User: The target is a DUF1805 domain-containing protein from the Terrabacteria group.

Target sequence: MKDIIVKGVKYEGIEIELPKTTLLIIKGKKGFIMCGALNVDVYNTPNMLERNVICASVRGVRTFDDMLNANIYDLSNGMKALGAYKGMRVDEALVYIS

Starting nanobody, numbered sequentially along the chain: QVQLVESGGGLAQAGGSLRLSCAASGRISSRLRFAWFRQPPGKEREFVAAGGGSDGSTYYADSVKGRFTISRDNAKNTVYLQMNSLKPEDTAVYYCAAIGNYYSTDPELYKYWGQGTQVTVSS

Here is the predicted structure of the unmutated complex.
Amino acid sequence: MKDIIVKGVKYEGIEIELPKTTLLIIKGKKGFIMCGALNVDVYNTPNMLERNVICASVRGVRTFDDMLNANIYDLSNGMKALGAYKGMRVDEALVYIS
Amino acid sequence: QVQLVESGGGLAQAGGSLRLSCAASGRISSRLRFAWFRQPPGKEREFVAAGGGSDGSTYYADSVKGRFTISRDNAKNTVYLQMNSLKPEDTAVYYCAAIGNYYSTDPELYKYWGQGTQVTVSS
Repeated sequence: MKDIIVKGVKYEGIEIELPKTTLLIIKGKKGFIMCGALNVDVYNTPNMLERNVICASVRGVRTFDDMLNANIYDLSNGMKALGAYKGMRVDEALVYIS
Repeated sequence: QVQLVESGGGLAQAGGSLRLSCAASGRISSRLRFAWFRQPPGKEREFVAAGGGSDGSTYYADSVKGRFTISRDNAKNTVYLQMNSLKPEDTAVYYCAAIGNYYSTDPELYKYWGQGTQVTVSS
């Protein structure tokens, strides 16, 4: 577990090395942003909606620096409700998961 | 490629001050962020301070907060660590490091490192 500090706010960087792939997550107090392995649609299903999960996915990232320089590919309804959107820069969207 | 060279280390008395410099050269991106780490005798490398990025943000280890200040001179591509109210426990080799578009307290995430400068604080 690594500290990821952006604009003075600390997030948790989680890196999981798997055979032939690496999973990357930036986790805040309210939500998280994950690499392309995340299927955000799971959190928008009827049985998950009441949980109000705040999450987004990004594609084509291999490092936390890649993630912070990327744009949101997809996001949960909970995160949309806060004002985030597809194509938003990740480093700007961190406010919604902090 | 980024090269980092530290200077300004030396001997200080307890209560004194030193200013460390980290000259950065090579391909210095505006997104590059800097930190100072230190390695006390017989101990693991530990985080000291982060800053020097264009966003102006800083982050300090609790043990140095209020005594140390990180800053940057963009014209010289040089990052500074002003160390005031020095204590014997500040004795260490001090390293400058650089990363990408964020800071971390974990040295494993830093891509570029200087060779270090010794700081010794006598009581």

All structures and binding outcomes here are computed, not measured.

What does p.Ser57Ala + p.Tyr102Gln do to the nanobody?

Expert: Binder Ser57 in CDR2 rests against target Lys7, and Tyr102 in CDR3 sits among target Ile4, Phe64, Asp65 and Leu68. Computed binding goes down sharply, and no reliable pose emerges. Glutamine probably suits that largely hydrophobic patch poorly, though Ala57 may contribute. The starting design remains the template.

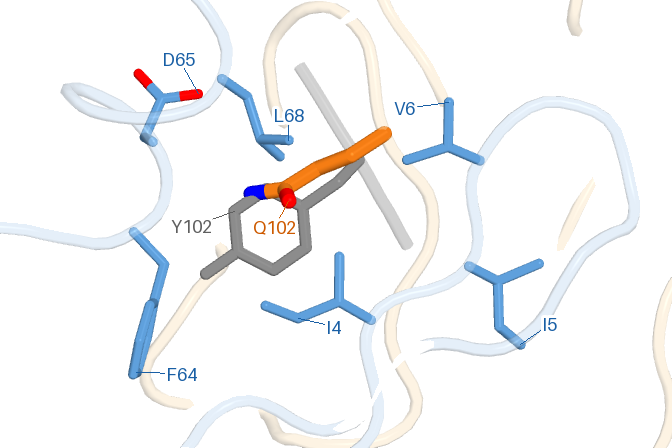
Binder p.Tyr102Gln, with the old side chain gray, the new one orange, and target residues including Ile4, Phe64 and Leu68 blue. The close-ups each come from a single predicted structure, whose polar contacts are dashed; only those that persist from model to model count as bonds in the text.

User: What about p.Ile28Thr + p.Leu109Tyr?

Expert: Binder Ile28 in CDR1 has no consistent target contact, while Leu109 in CDR3 lies against target Lys2 and Phe64. The pair sends computed binding far down. The nanobody cannot be placed confidently; Tyr109 is the likelier cause, since it puts a larger, more polar group at the interface.

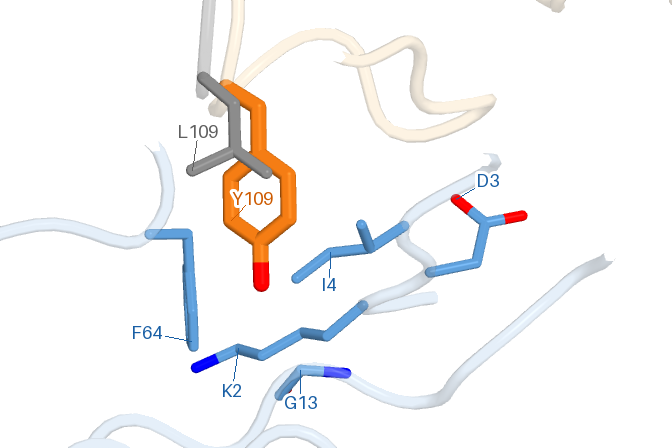
Binder p.Leu109Tyr near target Lys2, Ile4 and Phe64.

User: And p.Gly100Phe + p.Tyr102Phe?

Expert: Binder Gly100 grazes target Asp65, and Tyr102 occupies the patch between the target's Ile4 strand and Phe64 helix. Computed binding goes up, making this the template. Phe102 keeps the same partners, and Phe100 still only grazes Asp65. Binder Asn101 gains packing against target Leu68, while some hydrogen bonds from binder Asn101 and Asp106 disappear. Removing the hydroxyl may suit the nonpolar patch, and replacing glycine may stiffen the loop, but neither effect is isolated.

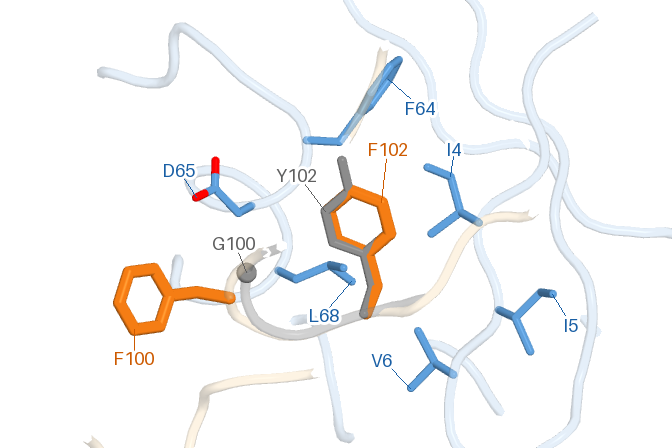
Binder p.Gly100Phe + p.Tyr102Phe with target Ile4, Phe64, Asp65 and Leu68.

User: How does p.Ile99Leu + p.Asp106Pro fare?

Expert: In CDR3, Ile99 brushes target Asp65 and Asp106 leans on target Lys2. Computed binding goes down steeply, leaving no dependable pose. Proline could distort the loop, or leucine's different branching could unsettle its base.

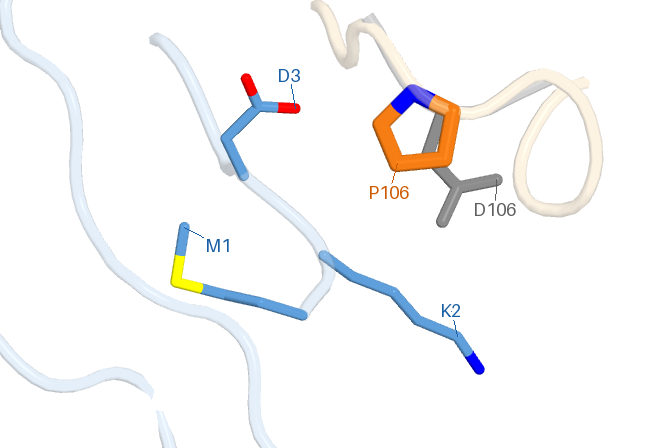
Binder p.Asp106Pro beside target Met1, Lys2 and Asp3.

User: What happens with p.Phe100His + p.Ser104Ile?

Expert: Binder Phe100 scarcely reaches target Asp65, whereas Ser104 hydrogen-bonds to both the backbone and side chain of target Asp3. Computed binding goes a long way down, and the pose is uncertain. Isoleucine has no hydroxyl for those bonds, a plausible cost alongside any from His100.

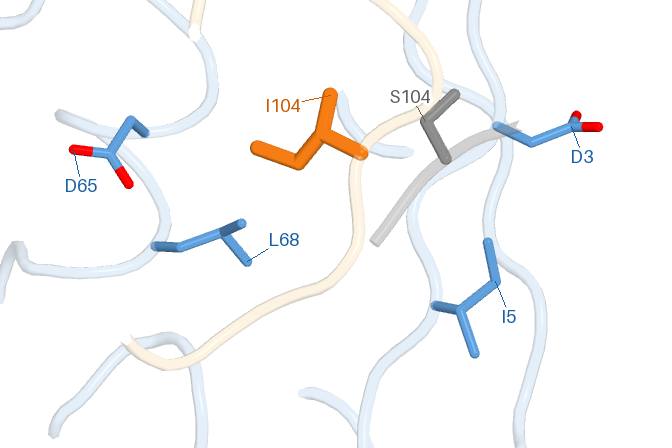
Binder p.Ser104Ile with target Asp3 and Ile5.

User: And p.Tyr59Leu + p.Ser104Ala?

Expert: Tyr59 in CDR2 lies across target Ile5 and Lys10 and hydrogen-bonds to the lysine; binder Ser104 holds target Asp3. This step takes computed binding down heavily. Leu59 only skims Ile5, and Ala104 hardly meets Asp3 or Ile5. Binder Thr105 also lets go of Asp3, suggesting that serine helps position its neighbour. New links from binder Ser57 to target Gly8 and binder Asp106 to target Lys2 apparently fail to compensate.

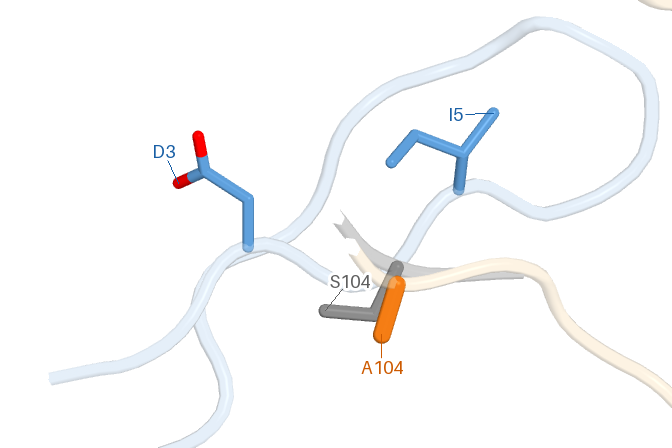
Binder p.Ser104Ala beside target Asp3 and Ile5.

User: What does p.Ser57Ala + p.Ser104Arg give?

Expert: In the template, Ser57 lightly contacts target Lys7 and Gly8, and Ser104 bonds to target Asp3. Computed binding goes down sharply. Ala57 meets Lys7, and Arg104 reaches target Ile4 and keeps the bond to Asp3's backbone, but not to its side chain. Binder Phe102 loses Ile4, while binder Asn101 loses its packing against target Leu68 and Tyr59 its bond to target Lys10. The bulky arginine may push the loop out of place.

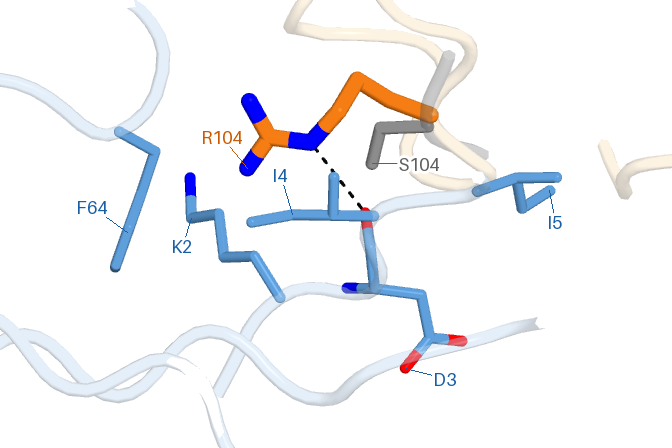
Binder p.Ser104Arg near target Asp3, Ile4 and Phe64.

User: How about p.Asn101Arg + p.Lys111Asn?

Expert: Binder Asn101 bonds to the backbone of target Asp65 and touches Leu68; binder Lys111 just reaches Asp65. Computed binding goes down. Arg101 forms a salt bridge with Asp65 and lies along target Leu68 and Asn69, but Asn111 has no lasting contact, and binder Tyr59 loses its bond to target Lys10. Removing a lysine near the acidic helix may outweigh the new bridge, though the contacts do not settle it.

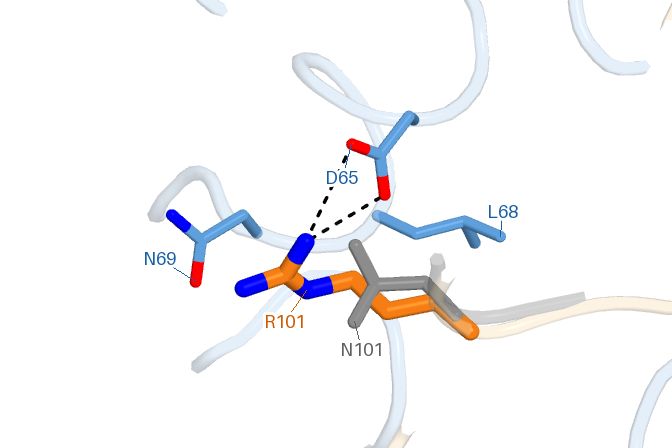
Binder p.Asn101Arg with target Asp65, Leu68 and Asn69.

User: What follows from p.Tyr103Glu + p.Leu109Tyr?

Expert: Binder Tyr103 pairs backbone to backbone with target Ile5, and Leu109 contacts target Lys2 and Phe64. Computed binding goes down by a wide margin. Both replacements keep those contacts, so the contacts explain little. Glutamate may be unwelcome near target Asp3, or tyrosine may fit less well than leucine.

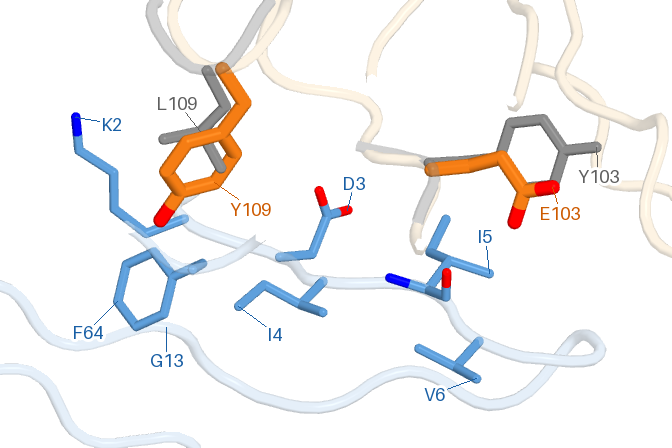
Binder p.Tyr103Glu + p.Leu109Tyr near target Lys2, Ile5 and Phe64.

User: And p.Phe100Val + p.Leu109Asn?

Expert: Binder Phe100 is in marginal contact with target Asp65, while Leu109 covers target Lys2 and Phe64. Here computed binding goes far down, without a trustworthy pose. Polar asparagine is probably a poor partner for the Phe64 ring, although Val100 could also alter the loop.

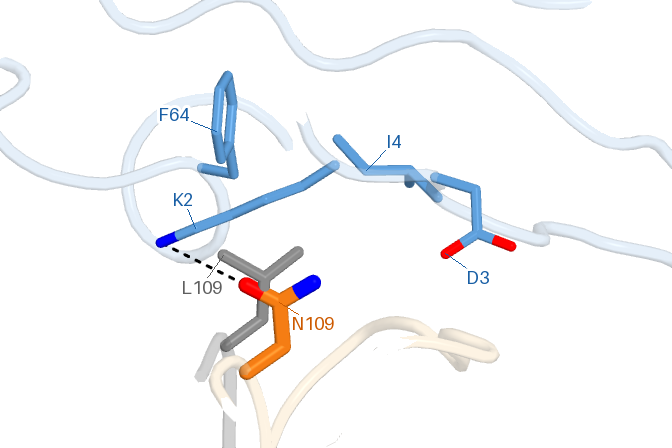
Binder p.Leu109Asn beside target Lys2 and Phe64.

User: What about p.Glu108Arg + p.Leu109Lys?

Expert: Binder Glu108 forms a salt bridge with target Lys2, next to where Leu109 meets Lys2 and Phe64. Computed binding goes down drastically, and no clear pose results. Placing positive charges beside a target lysine probably turns attraction into repulsion, while also sacrificing a hydrophobic contact.

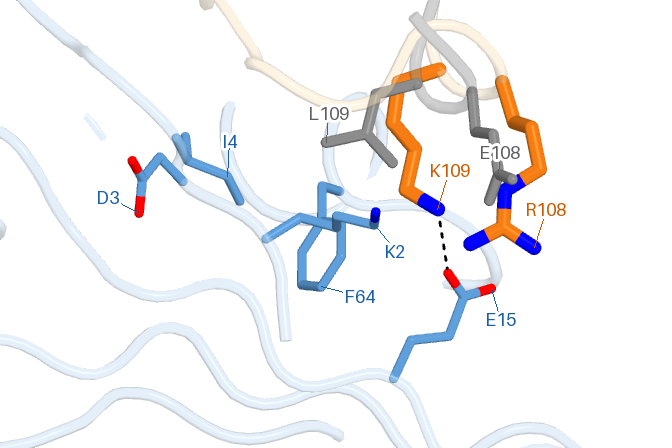
Binder p.Glu108Arg + p.Leu109Lys with target Lys2, Glu15 and Phe64.

User: How does p.Ile99Val + p.Phe102Leu compare?

Expert: Binder Ile99 skims target Asp65, and Phe102 nestles among target Ile4, Phe64, Asp65 and Leu68. Computed binding stays about level, so the template is unchanged. Leu102 keeps those partners and Val99 settles against Asp65. Binder Arg31 gains a salt bridge to target Asp91 and Lys111 a bond to target Thr63, while Tyr59 loses its bond to target Lys10. The patch seems to need hydrophobic bulk more than a ring, although the mutations could offset each other.

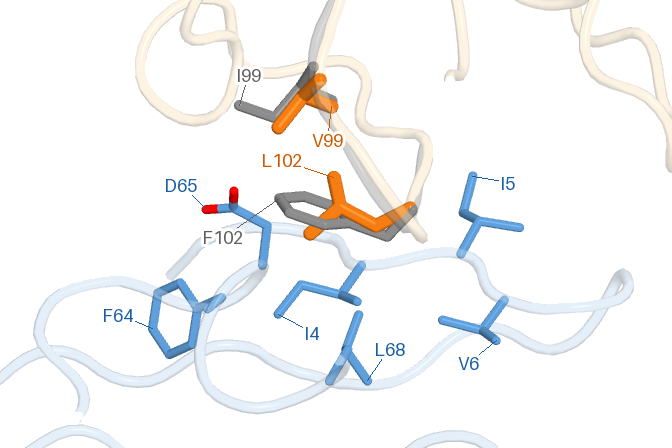
Binder p.Ile99Val + p.Phe102Leu with target Ile4, Phe64, Asp65 and Leu68.

User: And p.Ser57Thr + p.Phe102Arg?

Expert: Binder Ser57 sits at the edge of target Lys7 and Gly8, and Phe102 fills the hydrophobic patch. Computed binding goes down severely, with no credible pose. Burying a charge there is probably costly, consistent with the glutamine result, though both steps also change binder position 57.

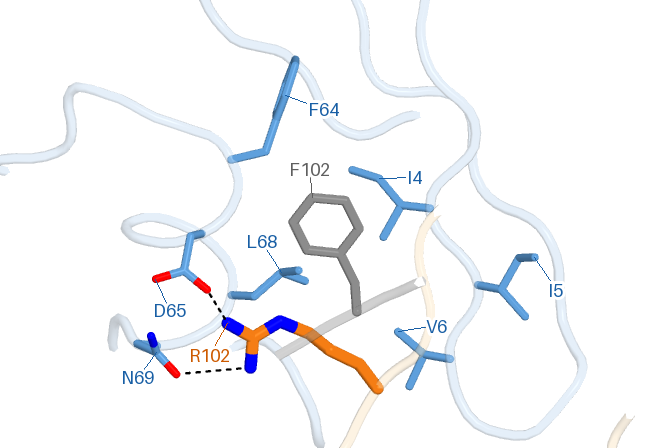
Binder p.Phe102Arg among target Ile4, Phe64, Asp65 and Leu68.

User: What does p.Ile99Ala + p.Phe100Gly do?

Expert: Both binder residues make only glancing contact with target Asp65. With the pair mutated, computed binding goes far down. Ala99 loses steady contact and Gly100 still brushes Asp65. Binder Asn101 leaves target Leu68 and, along with binder Arg31, engages target Asp91. These side chains may therefore matter by supporting the shape of CDR3.

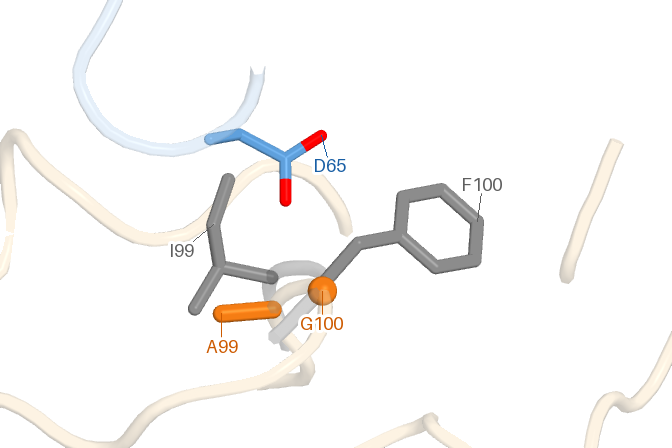
Binder p.Ile99Ala + p.Phe100Gly near target Asp65.

User: How about p.Ile99Tyr + p.Ser104Ala?

Expert: Binder Ile99 just meets target Asp65, and Ser104 hydrogen-bonds to target Asp3. Computed binding goes down steeply, and the pose is unresolved. Losing the serine hydroxyl is again a likely cost, and tyrosine may crowd the loop's base.

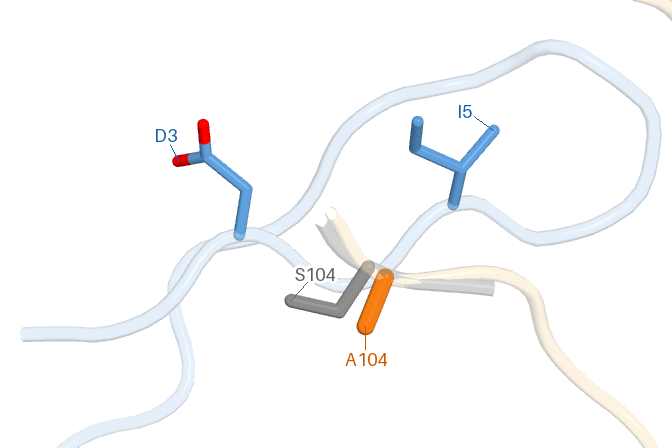
Binder p.Ser104Ala with target Asp3 and Ile5.

User: What happens with p.Ile99Val + p.Asn101Leu?

Expert: Binder Ile99 grazes target Asp65, while Asn101 bonds to that residue's backbone and touches target Leu68. Computed binding goes up strongly, and this becomes the template. Val99 rests against Asp65, and Leu101 lies on target Leu68 and Asn69. Binder Lys111 now contacts target Thr63 and Asp65, and Tyr59 moves its hydrogen bond from target Lys10 to the Gly8 backbone. Leucine may suit the helix's nonpolar surface while the smaller valine lets the loop approach, but the credit belongs to the pair.

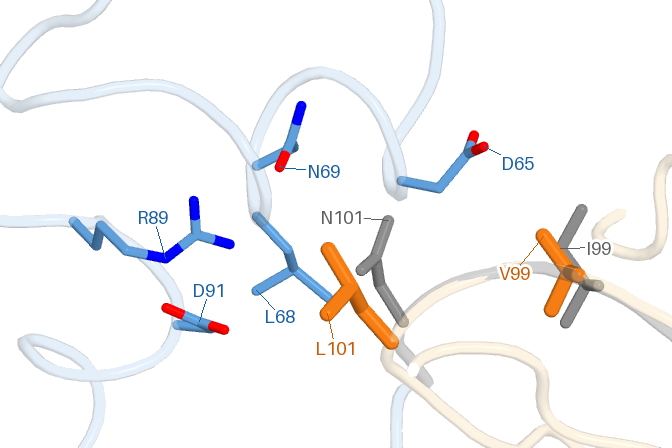
Binder p.Ile99Val + p.Asn101Leu with target Asp65, Leu68 and Asn69.

User: And p.Leu101Asn + p.Asp106Asn?

Expert: Binder Leu101 covers target Leu68 and Asn69, and Asp106 adjoins target Lys2. Computed binding goes down, so the template stays. Asn101 regains the bond to target Asp65's backbone and keeps Leu68, and Asn106 still touches Lys2, but binder Lys111 loses a salt bridge to target Asp66. This fits a preference for leucine at 101, though removing the negative charge near Lys2 could also matter.

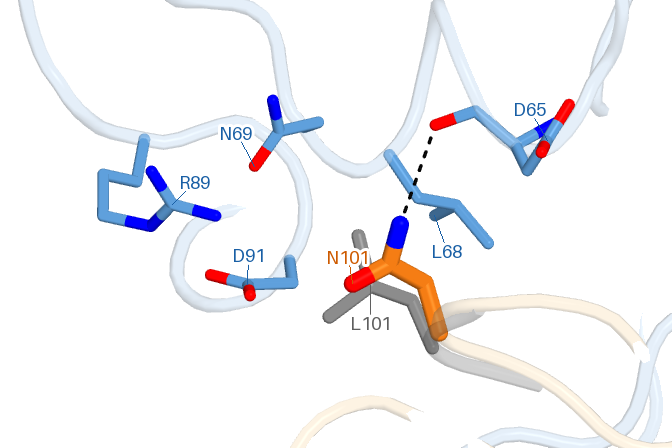
Binder p.Leu101Asn beside target Asp65, Leu68 and Asn69.

User: Which design comes out best, and what does this target want?

Expert: The best carries p.Ile99Val + p.Gly100Phe + p.Asn101Leu + p.Tyr102Phe, with a confidently modelled interface and computed binding far above the start.

Its sequence: QVQLVESGGGLAQAGGSLRLSCAASGRISSRLRFAWFRQPPGKEREFVAAGGGSDGSTYYADSVKGRFTISRDNAKNTVYLQMNSLKPEDTAVYYCAAVFLFYSTDPELYKYWGQGTQVTVSS

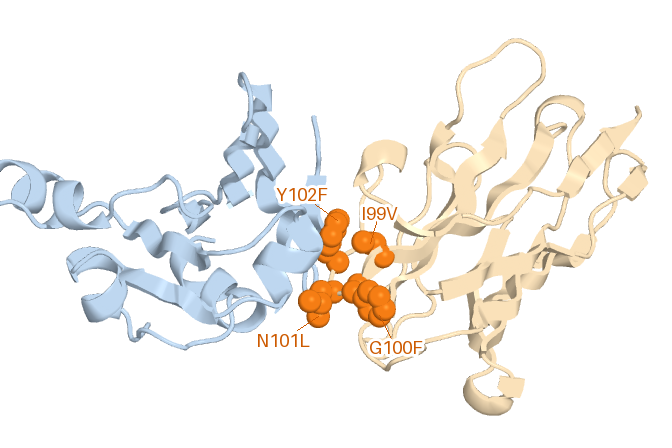
The whole final complex, with the target pale blue, the binder pale orange and side chains that differ from the start as orange spheres.

The predictions favor a CDR3 that combines hydrophobic packing with hydrogen bonds along the target's N-terminal strand. Binder position 102 suits phenylalanine, or perhaps leucine, against target Ile4, Phe64 and Leu68. Leucines at 101 and 109 extend that surface, while Val99 and Phe100 probably support the loop.

Along the strand, they favor keeping binder Tyr103's backbone paired with target Ile5, the small hydroxyl side chains of Ser104 and Thr105 on target Asp3, and CDR2's Tyr59 against Ile5. Complementary charges flank the site: binder Glu108 faces target Lys2, and binder Lys111 faces target Asp65 and Asp66.

Because the mutations come in pairs, single-position preferences remain inferences. The predictions disfavor strongly polar or charged residues at binder position 102, replacing Ser104 or Leu109, proline at 106, positive charge beside target Lys2, and trimming binder positions 99 and 100 to alanine and glycine together.